# Reading a minibinder's interface with a Succinimonas Hpt domain

The target, an Hpt domain-containing protein from Succinimonas: MNNIDNINKKYIDETVGITGAEPFTAALGLFRTQVSEYIASCRTYFRKGEYEEAGRELHKIKGAASSIGLSRLAVKAKEMELSLLEKRENYPFDPEIAAFNELVVQDEATLGQYLKSFPE

The starting design, an 81-residue minibinder: SEEDELDEEERRELKILFYYFLAYRIFGGQVDDEEIEKKFKEIARDAKHREIVKEILEIFLDGDDDPPELFEEILEIVERR

Predicted structure:
Amino acid sequence: MNNIDNINKKYIDETVGITGAEPFTAALGLFRTQVSEYIASCRTYFRKGEYEEAGRELHKIKGAASSIGLSRLAVKAKEMELSLLEKRENYPFDPEIAAFNELVVQDEATLGQYLKSFPE
Amino acid sequence: SEEDELDEEERRELKILFYYFLAYRIFGGQVDDEEIEKKFKEIARDAKHREIVKEILEIFLDGDDDPPELFEEILEIVERR
Repeated sequence: MNNIDNINKKYIDETVGITGAEPFTAALGLFRTQVSEYIASCRTYFRKGEYEEAGRELHKIKGAASSIGLSRLAVKAKEMELSLLEKRENYPFDPEIAAFNELVVQDEATLGQYLKSFPE
Repeated sequence: SEEDELDEEERRELKILFYYFLAYRIFGGQVDDEEIEKKFKEIARDAKHREIVKEILEIFLDGDDDPPELFEEILEIVERR
């Protein structure tokens, strides 16, 4: 399995060449907590039947993932957003979120390990 | 080549810009955060090497097919001046 294909290596390499890796490391440290808050908000909106608002929370997750090069997570979050807006009350919220969280664990680990390969 | 090199001040400014970009994307892209928006626009307006800064902003946006309106405004500032 090639875990590096799950992150945007080109974007990370080019940006680190300008800024160093420190901003990526800092942002990654905030990512899990912030995504958890967006998921909680998304769930609250979904349970209230506020599907547009729930979709906007998934859109925020996509933006956060893209910004630090977590490209698989960004694609998945966009797919979930579109599916939620299409299916509305029929969207399989809990299974989709559980699957997403498994990817978060994997891709955070991949990015964290990749960032260690850059000079300080 | 001078066009391919950033001085220490420019590198620091782009790092600050990238920190603001990350904050904007991770914390939901609130446009009414006037301090963050002002900082982005100040860095873009004051860049000494405008073409290089434009290329770097395009790199920051390359990972996203739906860039925030704020970044389009910043690119316009860089291109206009």

The site is mostly helical. The binder's first helix lies across the target's T19, P23, F24 and A27 and reaches Q34, Y38 and S67, while its third helix meets the target's Y11. All structures and outcomes here are computed, so even a believable change in binding remains a prediction. Each mutant is built on, and compared with, the best design so far, called the template.

## E to F at position 13, F to Y at 21, F to A at 27

The binder's E13 has no lasting target contact, F21 rests on the target's S67, and F27 lies against the target's L30 and Q34. What follows when these first-helix residues change together?

Result: Computed binding goes up sharply, and this mutant becomes the template. F13 stays clear of the target, Y21 keeps S67, and the new alanine retains only Q34. The binder's I26 gains the target's L30 and F31, and its K15 now hydrogen-bonds to the target's T19 backbone, though its G28 loses a bond to Y38. Removing the ring at 27 may let I26 settle closer, but no mutation is tested alone.

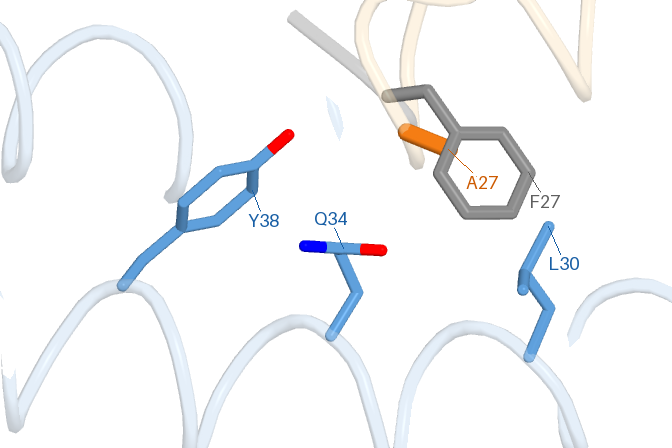
F to A at position 27 near the target's L30, Q34 and Y38, with the old side chain gray, the new one orange and target residues blue. Dashes in these pictures mark polar contacts in a single prediction; only those that persist from model to model count as bonds in the text.

## E to R at position 3, F to S at 60, D to S at 62

In the template, loop residue E3 grazes the target's G17. F60, in the third helix, covers the target's T15, I18 and T19 and makes a backbone hydrogen bond with Y11. D62, in a loop, meets the target's Y11 and hydrogen-bonds to N8. How do an arginine and two serines fare?

Result: Computed binding goes down a long way. R3 reaches the target's I18, but neither serine holds a contact. Small polar groups probably cannot replace a ring on this largely nonpolar patch.

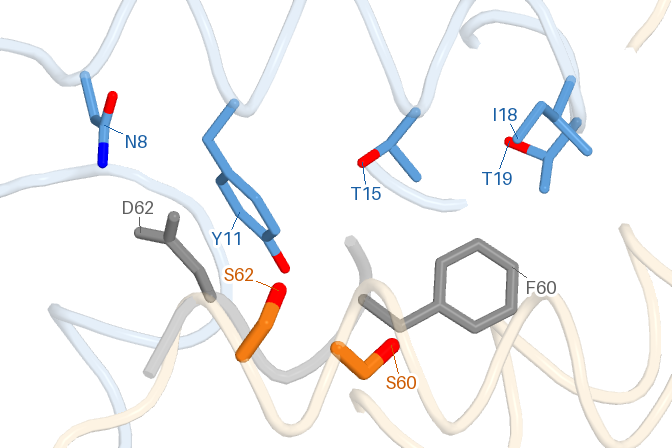
F to S at position 60 and D to S at 62, with the target's N8, Y11, T15, I18 and T19.

## E to D at position 3, F to G at 18, D to S at 65

The binder's F18 sits in the first helix among the target's T15, T19, P23 and F24. In the loops, E3 and D65 only brush the target's G17 and K62, respectively. What do smaller residues do here?

Result: Computed binding goes down steeply, and the binder has no reliable placement. Glycine at 18 is the likeliest cause, since it removes a large nonpolar surface and tends to destabilize helices.

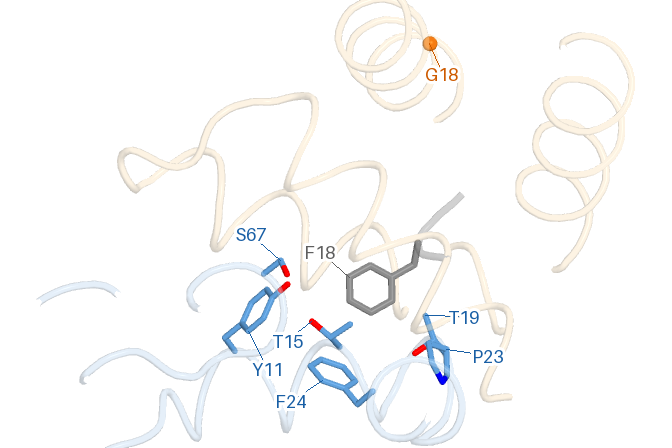
F to G at position 18, with the mutant laid onto the template's pose near the target's T15, T19, P23 and F24.

## L to A at position 22, P to R at 68

The binder's L22, in the first helix, spans the target's P23, A27 and S67. Its loop residue P68 has no regular partner. Where does this pair lead?

Result: Computed binding goes far down, with no dependable model of the complex. Alanine may leave a gap, and replacing proline may loosen the loop.

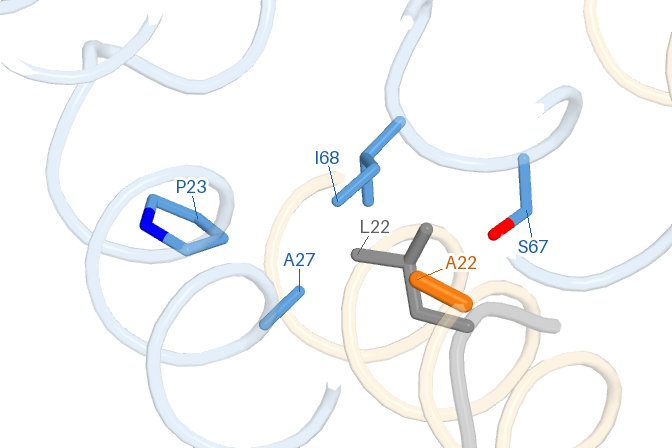
L to A at position 22, with the target's P23, A27, S67 and I68.

## K to G at position 15, L to A at 22

The binder's first-helix K15 lies along the target's T19 and P23, bonds to the T19 backbone and forms a salt bridge with E22. L22 spans the target's P23, A27 and S67. What happens when both are trimmed?

Result: Computed binding goes down. G15 merely skims T19 and P23, and A22 skims the target's A27, S67 and I68. The binder's Y19 shifts from P23 to the target's A26 and A27, apparently too little to offset the lost packing and charge pairing.

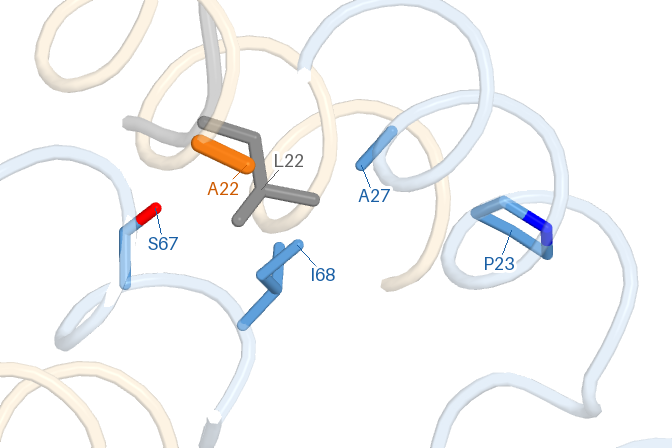
L to A at position 22 beside the target's P23, A27, S67 and I68.

## G to N at position 28, F to M at 60

The binder's G28, just past the first helix, lightly touches the target's Y38, while F60 covers the target's T15, I18 and T19. How do asparagine and methionine compare?

Result: Down goes computed binding, by a wide margin. N28 gains a backbone hydrogen bond with Y38 and contact with the target's K60, but M60 finds no stable partner. A flexible chain may substitute poorly for a flat ring, even when both are hydrophobic.

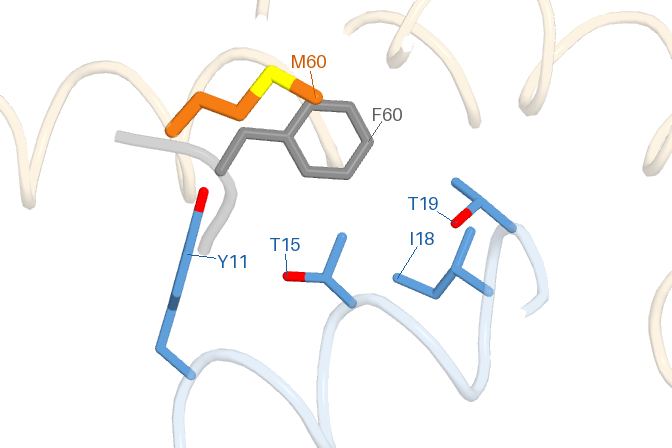
F to M at position 60, with the target's Y11, T15, I18 and T19.

## R to Y at position 25, I to Q at 56

The binder's R25, in the first helix, lies over the target's G63 and S67. Its I56, in the third, touches the target's I18. What comes of an aromatic at one and an amide at the other?

Result: Computed binding goes down heavily, and the binder's position is uncertain. Tyrosine may fit less easily than flexible arginine, or glutamine may suit nonpolar I18 poorly.

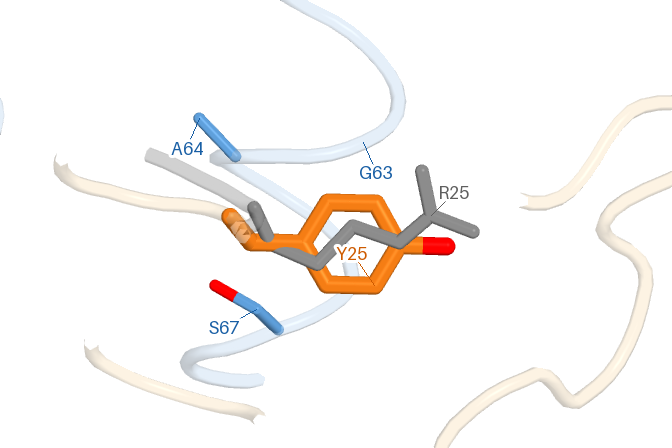
R to Y at position 25, with the target's G63, A64 and S67.

## L to N at position 22, A to I at 27, D to N at 65

The binder's L22 spans the target's P23, A27 and S67, its own A27 meets the target's Q34, and its D65 brushes the target's K62. Which way does this combination move?

Result: Computed binding goes down substantially. All three new residues make only faint contact, and the binder's I26 loses the target's F31. Asparagine probably suits the nonpolar surface at 22 poorly, and renewed bulk at 27 may displace I26.

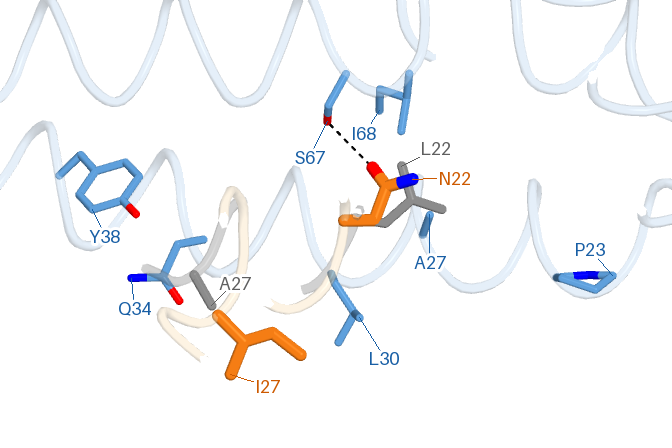
L to N at position 22 and A to I at 27, near the target's P23, A27, Q34 and S67.

## F to I at position 18, F to Q at 60

The binder's F18 and F60 both touch the target's T15 and T19, with F18 extending to P23 and F24, and F60 to I18. What is the effect of exchanging both rings?

Result: Computed binding goes down severely, leaving no trustworthy pose. The rings plausibly form one joint surface, although this mutant cannot show whether isoleucine alone would be tolerated.

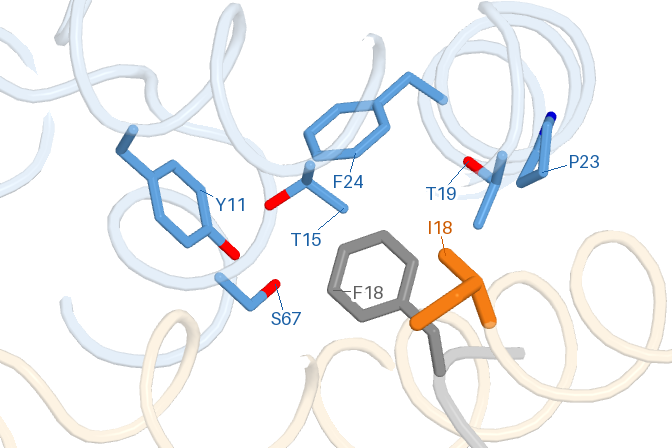
F to I at position 18, with the target's T15, T19, P23 and F24.

## Y to R at position 19, I to R at 56, D to Y at 65

The binder's first-helix Y19 rests on the target's P23, I56 touches the target's I18, and D65 grazes its K62. How does the interface respond?

Result: A large step down in computed binding follows. None of the new side chains holds a contact, and the binder's K15 loses its salt bridge and hydrogen bond. Charged arginines are probably poor partners for proline and isoleucine.

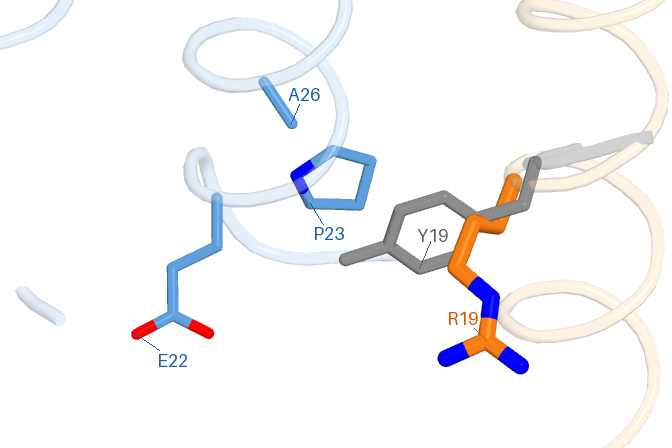
Y to R at position 19, with the target's E22, P23 and A26.

## F to I at position 60, E to R at 72

The binder's F60 covers the target's T15, I18 and T19, whereas E72, in the fourth helix, has no steady partner. What does a branched side chain at 60 bring, alongside a charge reversal?

Result: Computed binding goes down. Neither new residue engages the target, and the binder's D62 loses the target's N8 and Y11. As with the other replacements at 60, the ring's shape seems to be missed.

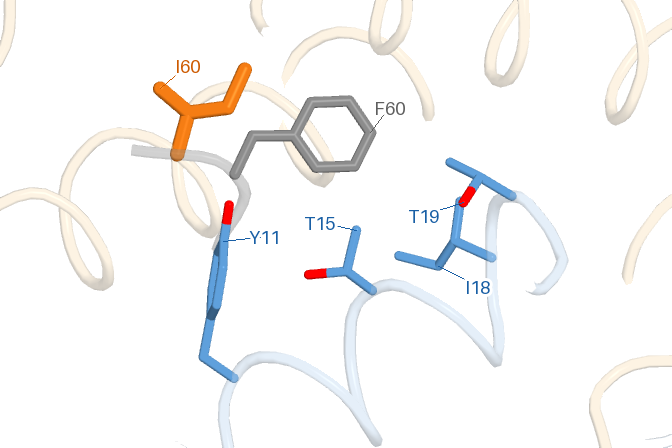
F to I at position 60, with the target's Y11, T15, I18 and T19.

## E to L at position 2, E to R at 37

The binder's E2 lies in the opening loop and E37 in the second helix, neither in regular contact with the target. What changes when these acids are replaced?

Result: Computed binding goes up, making this mutant the template. L2 and R37 also stay off the target, while the binder's E3 and I59 now lie against the target's I18. The effect seems indirect, and the contacts do not reveal which mutation is responsible.

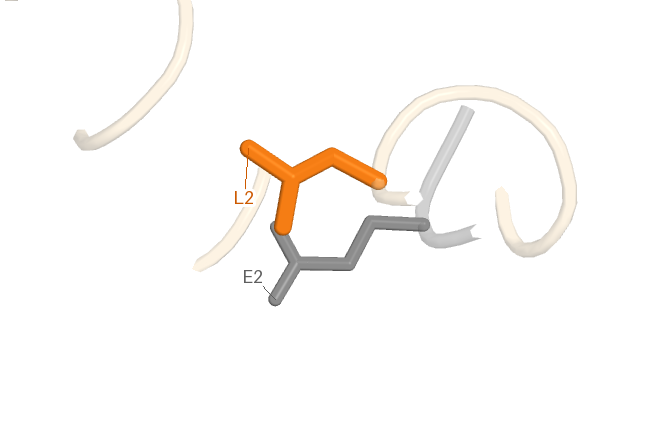
E to L at position 2, with no target residue near enough to draw.

## E to S at position 3, E to K at 10, P to R at 68

The binder's E3 now touches the target's I18, while first-helix E10 and loop residue P68 lack lasting contacts. What does a further shift toward positive charge do?

Result: Computed binding goes down markedly. S3 keeps I18, K10 stays free and R68 reaches the target's Y11, but the binder's I56 and I59 both lose I18. The third helix may have shifted.

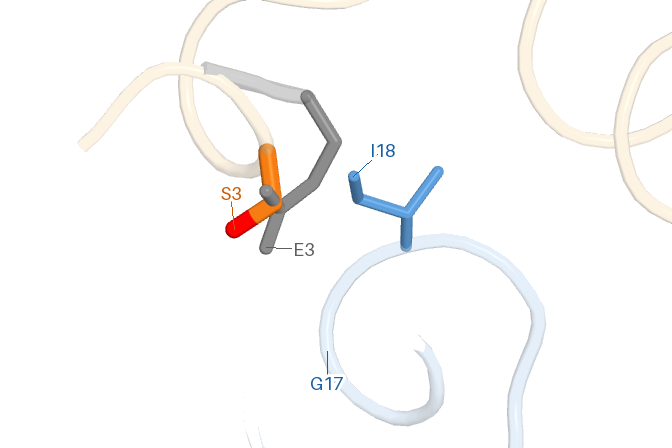
E to S at position 3, with the target's G17 and I18.

## P to R at position 68, E to H at 72

Neither the binder's P68 nor its E72 holds on to the target. How does changing just these two turn out?

Result: Computed binding goes a long way down. The new residues make no steady contact either, yet the binder's K15 loses its bond to the target's T19, and I59 leaves the target's I18. Proline's rigidity may help hold the binder in shape.

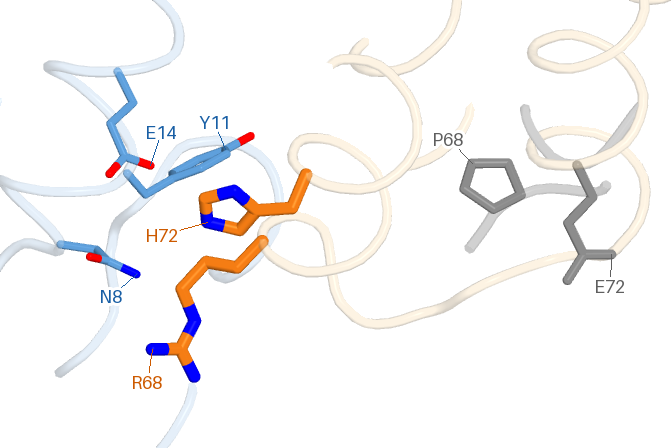
P to R at position 68 and E to H at 72, with the old binder laid onto the new pose near the target's N8, Y11 and E14.

## L to A at position 22, E to H at 72

The binder's L22 still spans the target's P23, A27 and S67, and E72 remains free. What happens when they change together?

Result: Computed binding goes down. H72 stays off the target, and A22 only skims the target's A27, S67 and I68. The binder's Y19 and I26 pick up nearby contacts, but apparently cannot replace leucine's bulk.

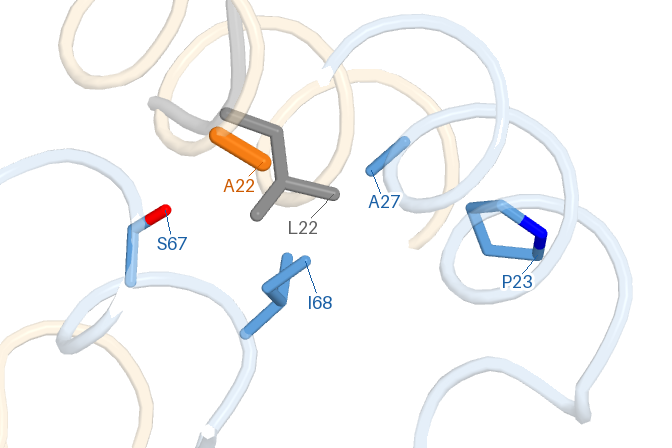
L to A at position 22, shown with the target's P23, A27, S67 and I68.

## E to S at position 3, L to A at 22, P to R at 68

The binder's E3 touches the target's I18, L22 spans its P23, A27 and S67, and P68 has no steady partner. How do these familiar mutations combine?

Result: Computed binding goes down greatly. S3 and A22 make only glancing contact, R68 makes none that lasts, and the binder's Y19 leaves P23. Thinner packing and a looser loop may add up.

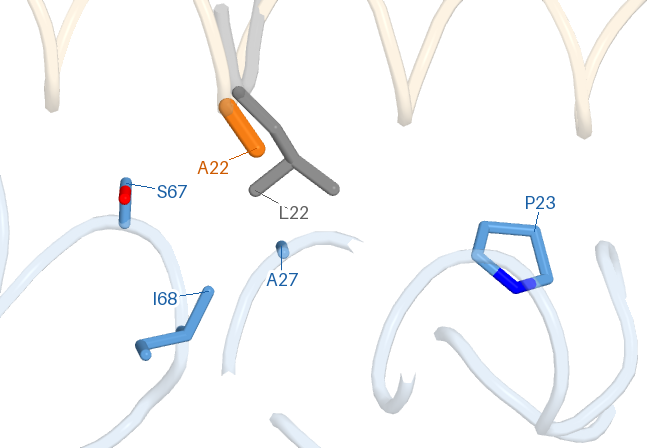
L to A at position 22 among the target's P23, A27, S67 and I68.

## L to A at position 22, V to I at 31, P to R at 68

The binder's V31, like P68, is a loop residue without a lasting target contact, while L22 spans the target's P23, A27 and S67. What does a slightly larger residue at 31 add to this pairing?

Result: Computed binding again goes far down, with no reliable placement. This resembles the earlier mutant with only the mutations at 22 and 68, so I31 offers no evident rescue.

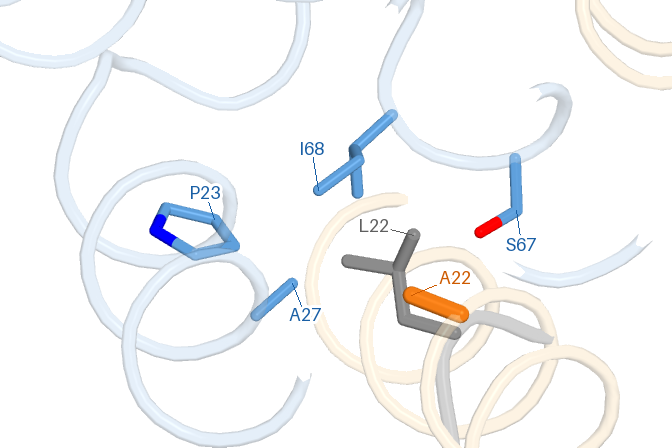
L to A at position 22, next to the target's P23, A27, S67 and I68.

## What this target wants from a binder

The best design overall is: SLEDELDEEERRFLKILFYYYLAYRIAGGQVDDEEIRKKFKEIARDAKHREIVKEILEIFLDGDDDPPELFEEILEIVERR

It carries E to L at position 2, E to F at 13, F to Y at 21, F to A at 27 and E to R at 37. Its computed binding is far above the start's, and its interface is predicted with confidence.

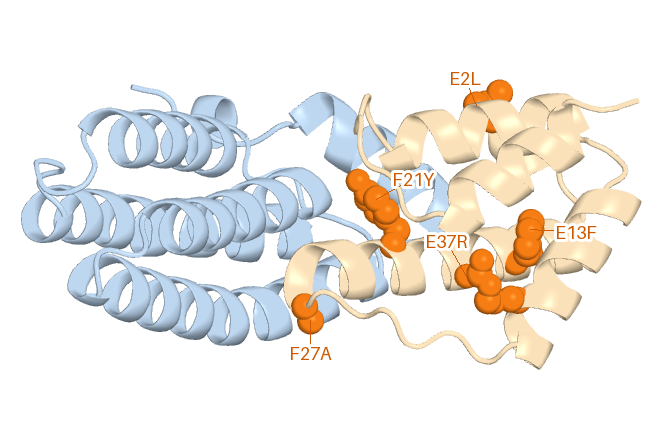
The whole final complex, with the target pale blue, the binder pale orange and side chains that differ from the start as orange spheres.

Because mutations always come in groups, each position's role is inferred. The predictions favor aromatic rings at binder positions 18 and 60, covering the target's surface from T15 to F24, with isoleucines at 56 and 59 against the target's I18. Along the first helix they favor K15 paired with the target's E22, Y19 on its P23, a full-sized hydrophobic residue at 22, and Y21 and R25 over its S67. I26 reaches the target's L30 and F31 with a small neighbor at 27, and D62 supplies a hydrogen bond to the target's N8.

The predictions disfavor shrinking the hydrophobic anchors, making them polar, or trading the ring at 60 for an aliphatic chain. They also favor keeping P68, despite its lack of steady target contact: every mutant with arginine there has much lower computed binding.